The target was an ankyrin repeat protein from Moumouvirus.

Target sequence: MNSKNYFIVVEHNTFLEKKYDFTNKISEYQNNITDLFMDKDILHIYPVEYLCRFLDRGDIIYKVIFPIDNSSFNLIKHPEKEIYIANLITLGKVYCLSKRRTWKYLMSLGMNIRLDNDDALITVCSRGYLKIAKFLIKNGADINTRGSAKHHNKGMALAVAVFGNHLETTKYLIENGVKFDEGILNIAKVKGDIRLRNYLNSLNTNK

Starting nanobody, numbered sequentially along the chain: QVQLVESGGGLVQPGRSLRLSCAASGYSSDRSILAWYRQAPGKQRELVASIIWNRNTAYADSVKGRFTISRDNGKNTVYLQMNSLKPEDTAVYYCNVFGSDYWGQGTQVTVSS

Computed backbone of the complex, before any changes:
């Protein structure tokens, strides 16, 4: 009996059926697990504890419901990743990642908002979800996180907020102590509208 | 160890096209921003185009509508399609992982009659 909570992550305009039966599709791969997990027609499902790792995959989530009383049901885990495939899937309630209520609910189910060096904070800043960014920081997320990519030598939340042209998120980060440099100004030159560029330049004029 | 290798530069006539490639190794594309810069002789390096992991793009005004940045899913490769080239586009083109000190060696683009 599996008591874990599973979700899919998709963009809001993705067409989805209510129920899926991948039994025949899965059997076509026999024991080739690598190719099975590369099949774009088969839904990837994520355990809630690792869900923050996959939030770059979309802005909404669906709860996954398994027919646990069906003897034909089969749940397959990727050998190296926290990614699953099932032959029989019913999609349940939909949740928007822009809503604080969604995050509170997912945390009550065991979602780790700090996973992968606060990658979730970077993701919500890139989307301009200021209320969620504040919520994550209030719950311990590092506002200066470099994220999980070790090659970064500085915090990424401000960079992606500026890249997304998110003025209010950018203001919030800077007002809460995030430093910026010529790299951030360069993003603003090519992406930011006049208000964002004016704001950043006003902070840098006497430097 | 991150390695960035630019290619696709050359000598072309005005109005022609080139496609630059940047192959990266030792680098994860998750939550990363990739960028193309250029440096003309006697000038400072300038940001030309950038692309974030979710394929959002940004362009300098001088190239907007003419240049297109793209990345290959599942590969650590970023491209710069340069159309309607002008003599003012003559420069060494570099790719860079934004927010890091890792730079490629550059590829020369020369636009001349």
């Amino acid at each position: 009996m599996n008591s874990k909570n599973y979700f899919i992550v998709v963009e809001h305009n993705t067409f989805l059926e209510k129920k899926y039966d991948f039994t025949n599709k899965i059997s076509e791969y026999q024991n080739n697990i690598t190719d099975l997990f590369m099949d774009k027609d088969i839904l990837h499902i994520y355990p809630v504890e690792y869900l923050c790792r996959f939030l770059d995959r979309g802005d909404i989530i669906y709860k996954v419901i398994f027919p646990i009383d069906n003897s034909s049901f089969n749940l397959i885990k990727h050998p190296e990743k926290e990614i699953y495939i099932a032959n029989l899937i019913t999609l349940g309630k939909v949740y928007c990642l822009s809503k604080r209520r969604t995050w509170k609910y997912l945390m009550s189910l065991g979602m780790n908002i700090r996973l992968d060096n606060d990658d979730a904070l970077i993701t919500v800043c890139s989307r301009g979800y200021l209320k969620i960014a504040k919520f994550l920081i209030k719950n311990g997320a590092d506002i200066n996180t470099r994220g999980s990519a070790k090659h970064h030598n500085k915090g990424m939340a401000l960079a992606v907020a500026v890249f997304g042209n998110h003025l209010e998120t950018t203001k919030y980060l800077i007002e809460n102590g995030v430093k910026f440099d010529e790299g951030i100004l360069n993003i603003a030159k090519v992406k930011g509208d006049i208000r964002l560029r004016n704001y950043l330049n006003s902070l840098n004029t006497n430097k | 160890q991150v390695q960035l290798v630019e290619s696709g530069g050359g000598l072309v006539q005005p109005g022609r096209s080139l496609r630059l490639s940047c192959a990266a190794s030792g680098y994860s594309s998750d939550r990363s921003i990739l960028a193309w810069y250029r440096q003309a002789p006697g000038k400072q390096r300038e940001l030309v185009a950038s692309i974030i992991w979710n394929r959002n793009t940004a362009y300098a005004d001088s190239v907007k509508g003419r240049f297109t940045i793209s990345r290959d899913n599942g590969k650590n490769t970023v491209y710069l399609q340069m159309n309607s080239l002008k003599p003012e586009d003559t420069a060494v083109y570099y790719c860079n992982v934004f927010g890091s000190d890792y730079w490629g060696q550059g590829t020369q683009v020369t636009v001349s009659s």

None of these binders was made or assayed, so every structure and binding effect is a prediction.

Round 1 introduced R31W and I33W in the binder's CDR1. R31 had formed salt bridges with target D56 and D119, while I33 lay against target M156, A159 and F163. Predicted affinity fell sharply. The variant could not be placed reliably on the target, perhaps because one or both tryptophans were too bulky to fit. The starting design remained the baseline.

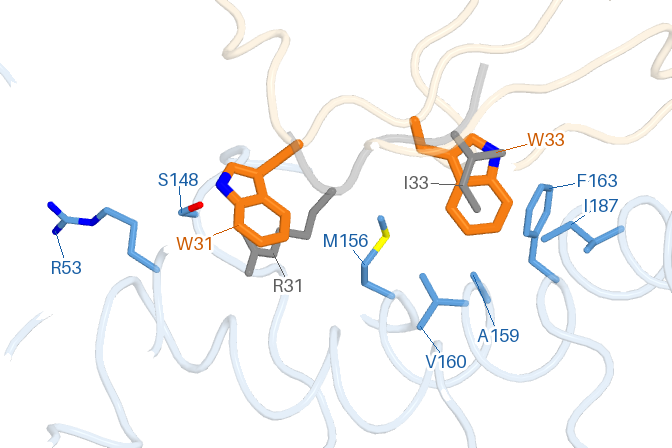
R31W and I33W near target R53, M156, A159 and F163, with old side chains gray, new ones orange and target residues blue. Each close-up shows one of several predicted models, with close polar atoms joined by dashes; the description keeps to bonds found in a majority of the models.

Round 2 paired D30S with S50D. Binder D30 sat near the similarly charged target D56, and S50 in CDR2 grazed target F163 and V190. The pair was predicted to weaken binding and was dropped. S30 hydrogen-bonded to D56, but D50 pressed against F163, and the cost of burying a charge there may have outweighed any relief from repulsion.

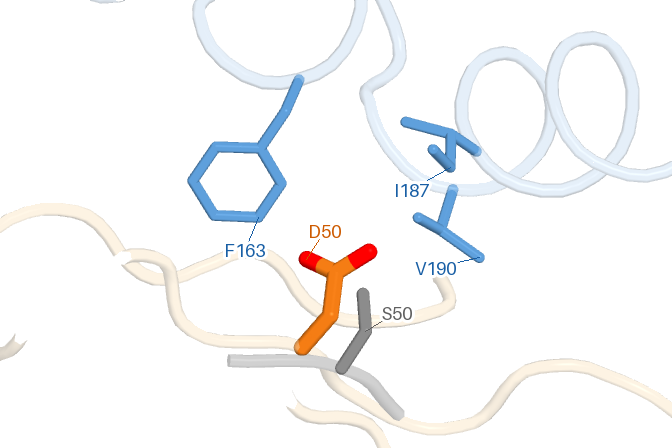
S50D beside target F163, I187 and V190.

In round 3, R31K changed the arginine bridging target D56 and D119, and N56L changed a CDR2 residue resting on target F163. Predicted affinity hardly moved, and the baseline stood. Lysine kept the salt bridges and leucine still met F163, suggesting that each could fill its predecessor's role.

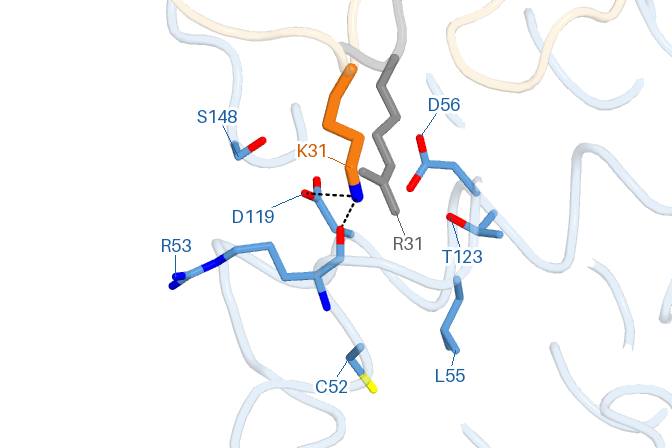
R31K among target R53, D56, D119 and T123.

Round 4 made A58D in CDR2, where alanine nestled against target F163, V190 and K191. Predicted affinity fell, and the mutation was discarded. No dependable model of the complex emerged. Despite the nearby lysine, this largely nonpolar site probably had little tolerance for a carboxylate.

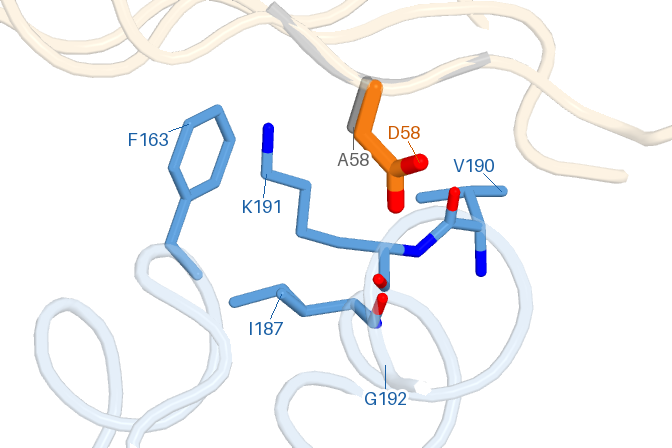
A58D overlaid on the earlier design's pose, near target F163, V190 and K191.

Round 5 combined D30H, at the aspartate facing target D56, with F98Y in CDR3, whose ring touched target A159, G183 and I187. Together they were predicted to strengthen binding, and both entered the baseline. H30 contacted and hydrogen-bonded to D56, Y98 additionally reached target K154 and M156, and binder D101 gained a hydrogen bond to target N153. Relieved repulsion, broader ring packing or both could explain the gain.

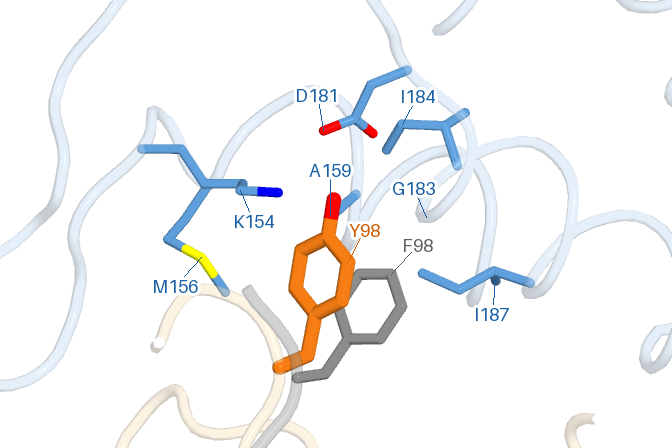
F98Y among target K154, M156, A159, G183 and I187.

Round 6 tested Y27N and R31H in CDR1. Y27 leaned on target H151, while R31 held a salt bridge to target D119 and touched D56, I122 and T123. Predicted affinity declined, so neither was kept. N27 met H151 only through a backbone hydrogen bond, and H31 replaced the salt bridge with a hydrogen bond. Lost aromatic packing was a plausible cause, though the histidine may have contributed.

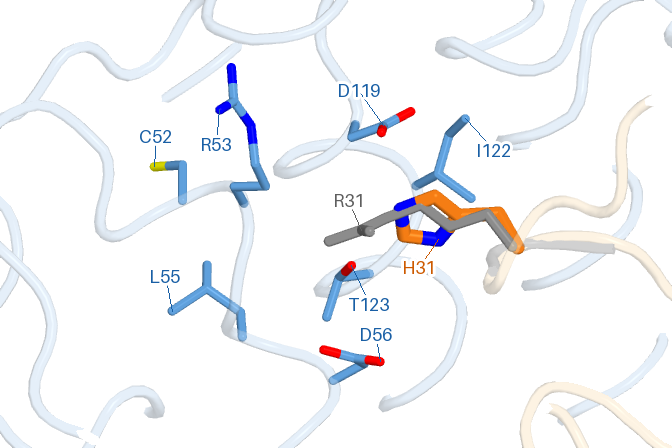
R31H near target D56, D119, I122 and T123.

In round 7, A58S added a hydroxyl to the alanine lying against target F163, V190 and K191. Predicted binding was essentially unchanged, and alanine stayed. Serine hydrogen-bonded to K191, but the packing disappeared, as did binder T57's backbone hydrogen bond to that lysine. Binder D61 gained a salt bridge to target R197, so gains and losses may have cancelled.

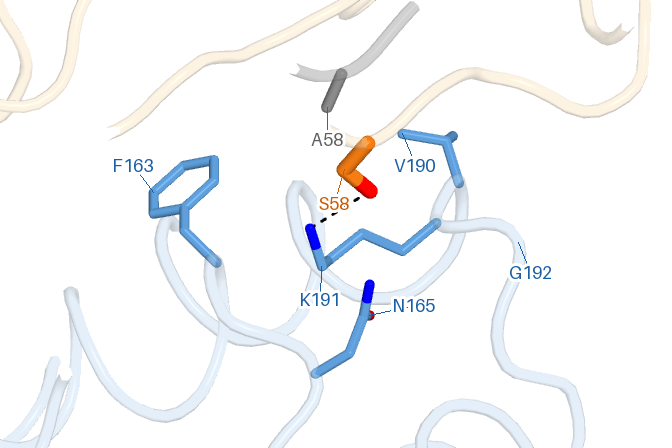
A58S beside target F163, V190 and K191.

Round 8 joined Y27N to the reversion Y98F, altering the tyrosine on target H151 and the one spanning target K154, M156, A159, G183 and I187. The combination was predicted to weaken binding greatly and was rejected. N27 made no lasting contact, and F98 shifted toward target N153 and I184. Hydrogen bonds from binder S32 to H151 and from G99 to the N153 backbone vanished. The hold on this target loop appeared to loosen, though neither mutation could be blamed alone.

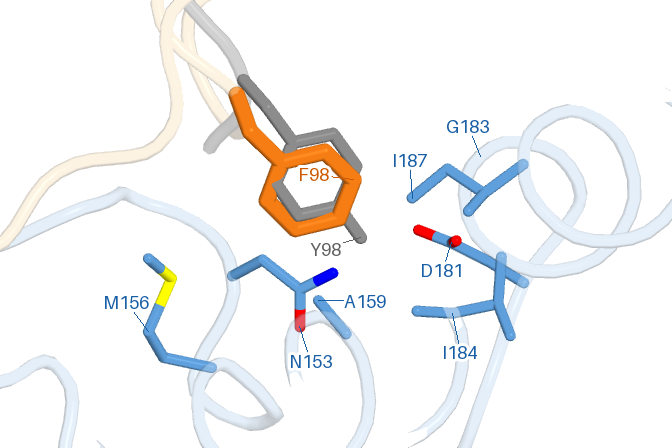
Y98F among target N153, A159, G183, I184 and I187.

Round 9 brought W53M and N56I into CDR2. W53 had covered target D56, S126 and V160, and binder N56 adjoined target F163. Predicted affinity dropped, leaving the baseline in place. M53 lay against target T123 and S126, I56 also moved to S126, and binder A58 lost touch with target F163 and V190. CDR2 seemed to have slid partly off the hydrophobic patch.

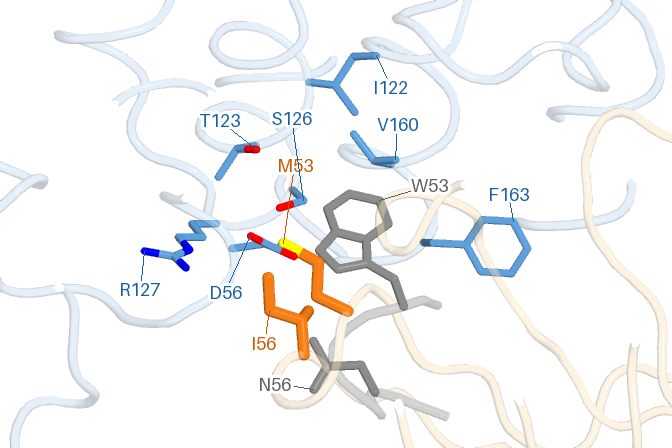
W53M and N56I near target T123, S126, V160 and F163.

Round 10 used I33V to shorten a side chain touching target A159 and F163. There was little effect on predicted affinity, and isoleucine was retained. Valine lost A159 but kept F163, which binder Y98 now also reached, possibly compensating for the missing carbon.

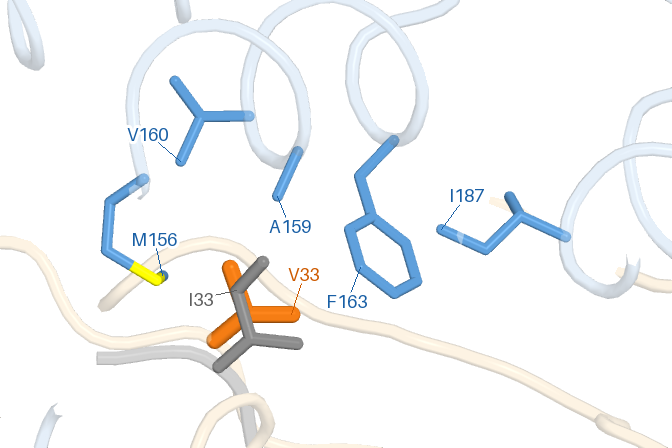
I33V beside target A159, V160 and F163.

Round 11 combined I52V, at a CDR2 contact with target V160 and F163, and Y98Q, at the ring lying across target M156, A159 and their neighbors. These mutations were predicted to weaken binding and were set aside. V52 no longer reached V160. Q98 hydrogen-bonded to the backbone of target G183 but packed only against I187. New polar contacts apparently could not repay the lost nonpolar surface.

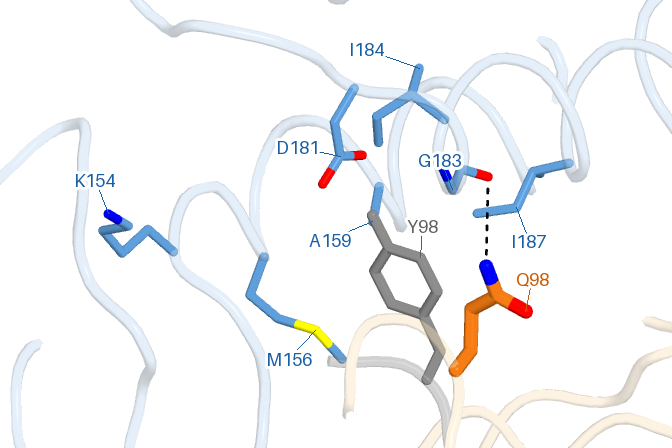
Y98Q among target M156, A159, G183 and I187.

Round 12 introduced N56S, where the binder met target F163, and S100L, where CDR3 met target H151. Predicted affinity rose, and both mutations joined the baseline. Each new side chain only brushed the target, but binder framework residue Y37 now touched and hydrogen-bonded to target N186, and I33 regained target M156. Binder H30 lost its hydrogen bond to target D56, and Y98 left target I187. The benefit may have come from a small resettling of the whole interface.

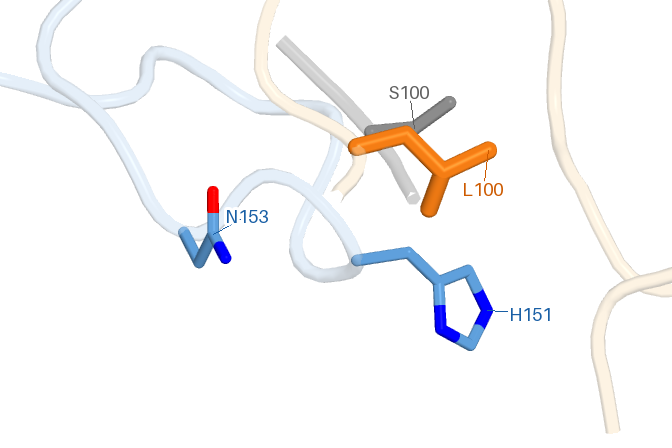
S100L near target H151 and N153.

In round 13, S29F replaced a CDR1 serine that had no persistent contact with the target. The mutation was predicted to strengthen binding and was carried forward. Phenylalanine found no stable partner on the target either, although binder R31 gained a hydrogen bond to the backbone of target D119. The contacts did not explain the result well, but an effect on CDR1's shape was possible.

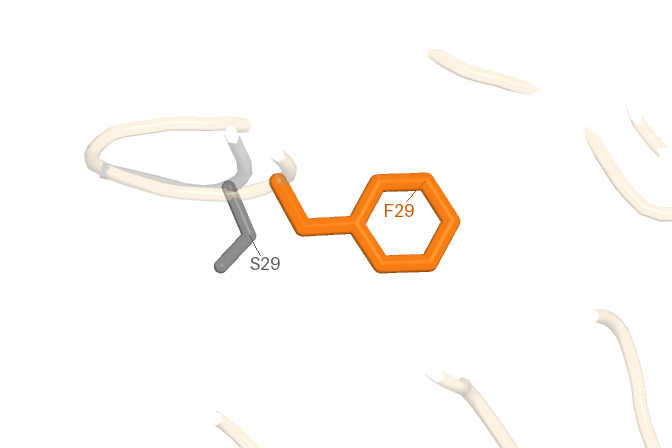
S29F, with no target residue close enough to draw.

Round 14 paired I33L with A58S. I33 contacted target M156, A159 and F163, and A58 contacted target F163, V190 and K191. Predicted affinity fell, and the pair was abandoned. L33 exchanged M156 and A159 for target I187, while S58 lost V190. Either change could have disturbed the fit around F163.

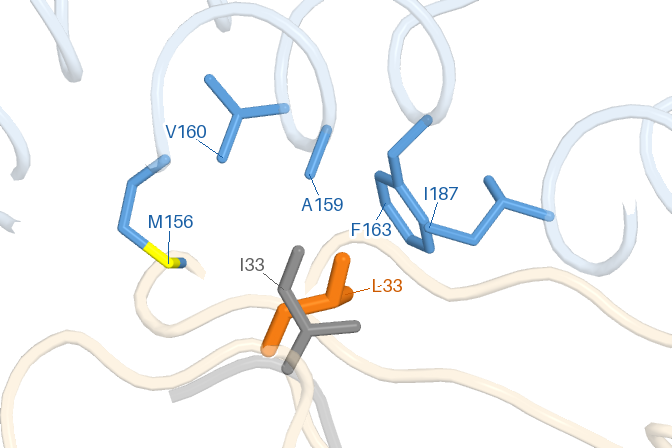
I33L among target M156, A159, F163 and I187.

Round 15 applied I33L alone to the same isoleucine on target M156, A159 and F163. Predicted binding stayed about level, and the baseline was unchanged. Leucine again settled against target F163 and I187, apparently an even trade, which pointed toward A58S as the liability in round 14.

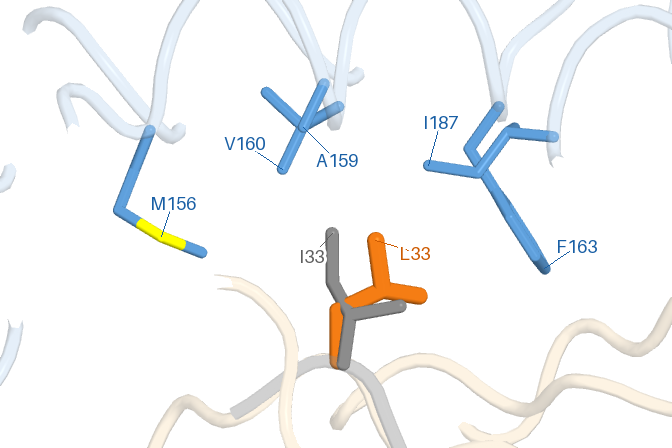
I33L alone, near target M156, A159, F163 and I187.

Round 16 repeated I33L at that hydrophobic site and added R31M, replacing the arginine that bridged target D56 and D119 and hydrogen-bonded to T123. Predicted affinity held roughly steady, and neither mutation was adopted. L33 behaved as before, while M31 lay along target D119 and I122. Packing by a long, flexible side chain seemed able to replace the salt bridges, whose benefit is often offset by the cost of shedding water.

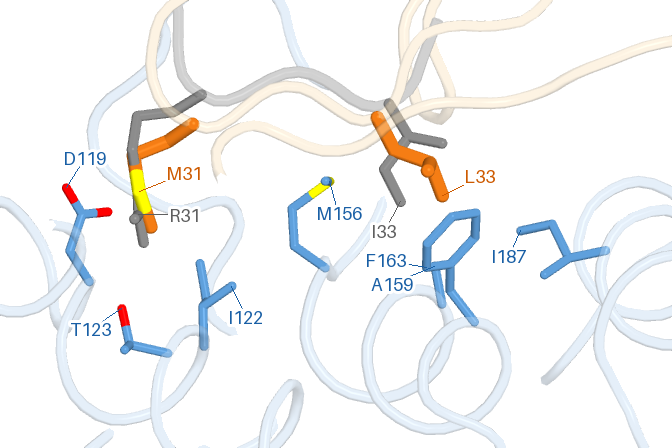
R31M and I33L near target D119, I122, F163 and I187.

Round 17 tried A58S alone on the current baseline, where alanine still faced target F163, V190 and K191. Predicted affinity fell steeply, and alanine was kept. Serine preserved those contacts and added hydrogen bonds to the V190 and K191 backbone, but binder Y37 lost its hydrogen bond to target N186. These changes hardly accounted for so large a fall. The contrast with round 7 suggested that tolerance for serine depended on the rest of the binder.

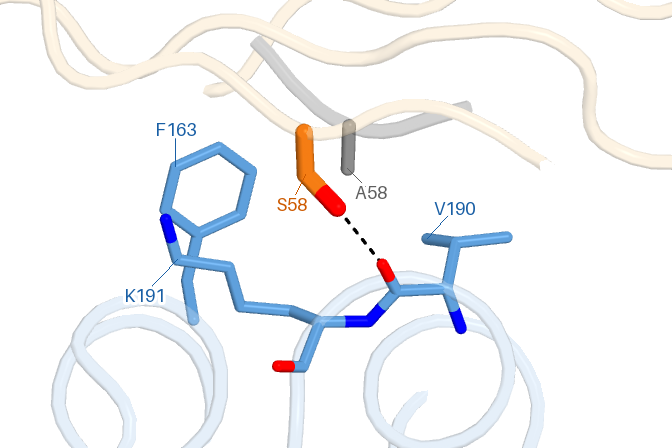
A58S against target F163, V190 and K191.

The best design was the baseline set in round 13, carrying S29F, D30H, N56S, F98Y and S100L. Its interface was modelled with confidence, and its predicted affinity was far above that of the start.

Final sequence: QVQLVESGGGLVQPGRSLRLSCAASGYSFHRSILAWYRQAPGKQRELVASIIWNRSTAYADSVKGRFTISRDNGKNTVYLQMNSLKPEDTAVYYCNVYGLDYWGQGTQVTVSS

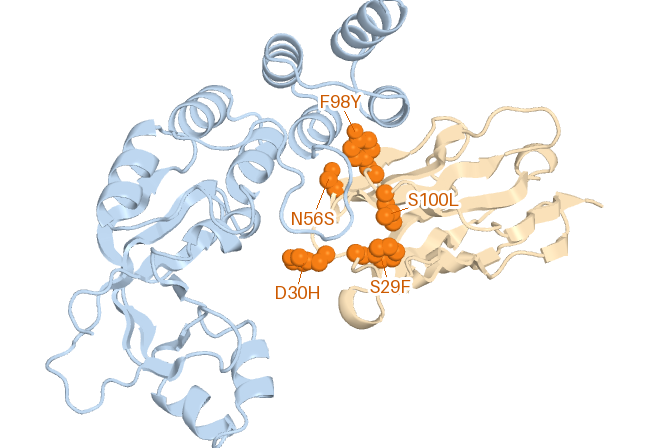
The final complex, with the target pale blue, the binder pale orange and side chains that differ from the start as orange spheres.

Overall, the predictions favored a binder that covered the target's hydrophobic surface around A159, V160, F163 and V190. That meant a medium aliphatic residue at binder position 33, alanine at 58, and retention of I52 and W53. They also favored tyrosine at 27, against target H151, and at 98, where the final model showed ring packing and a hydrogen bond to target D181. The evidence for positions 27, 52, 53 and 98 came only from paired mutations.

Near the target's acidic D56 and D119, the preferred designs had histidine instead of aspartate at binder position 30 and a long, flexible side chain at 31, whether arginine, lysine or methionine. Binder F29 and the pairing of S56 with L100 were also favored, perhaps indirectly. The predictions argued against paired tryptophans at 31 and 33, aspartate facing target F163, serine at 58 in the final background, and trading interface aromatics for smaller side chains, even where new hydrogen bonds formed.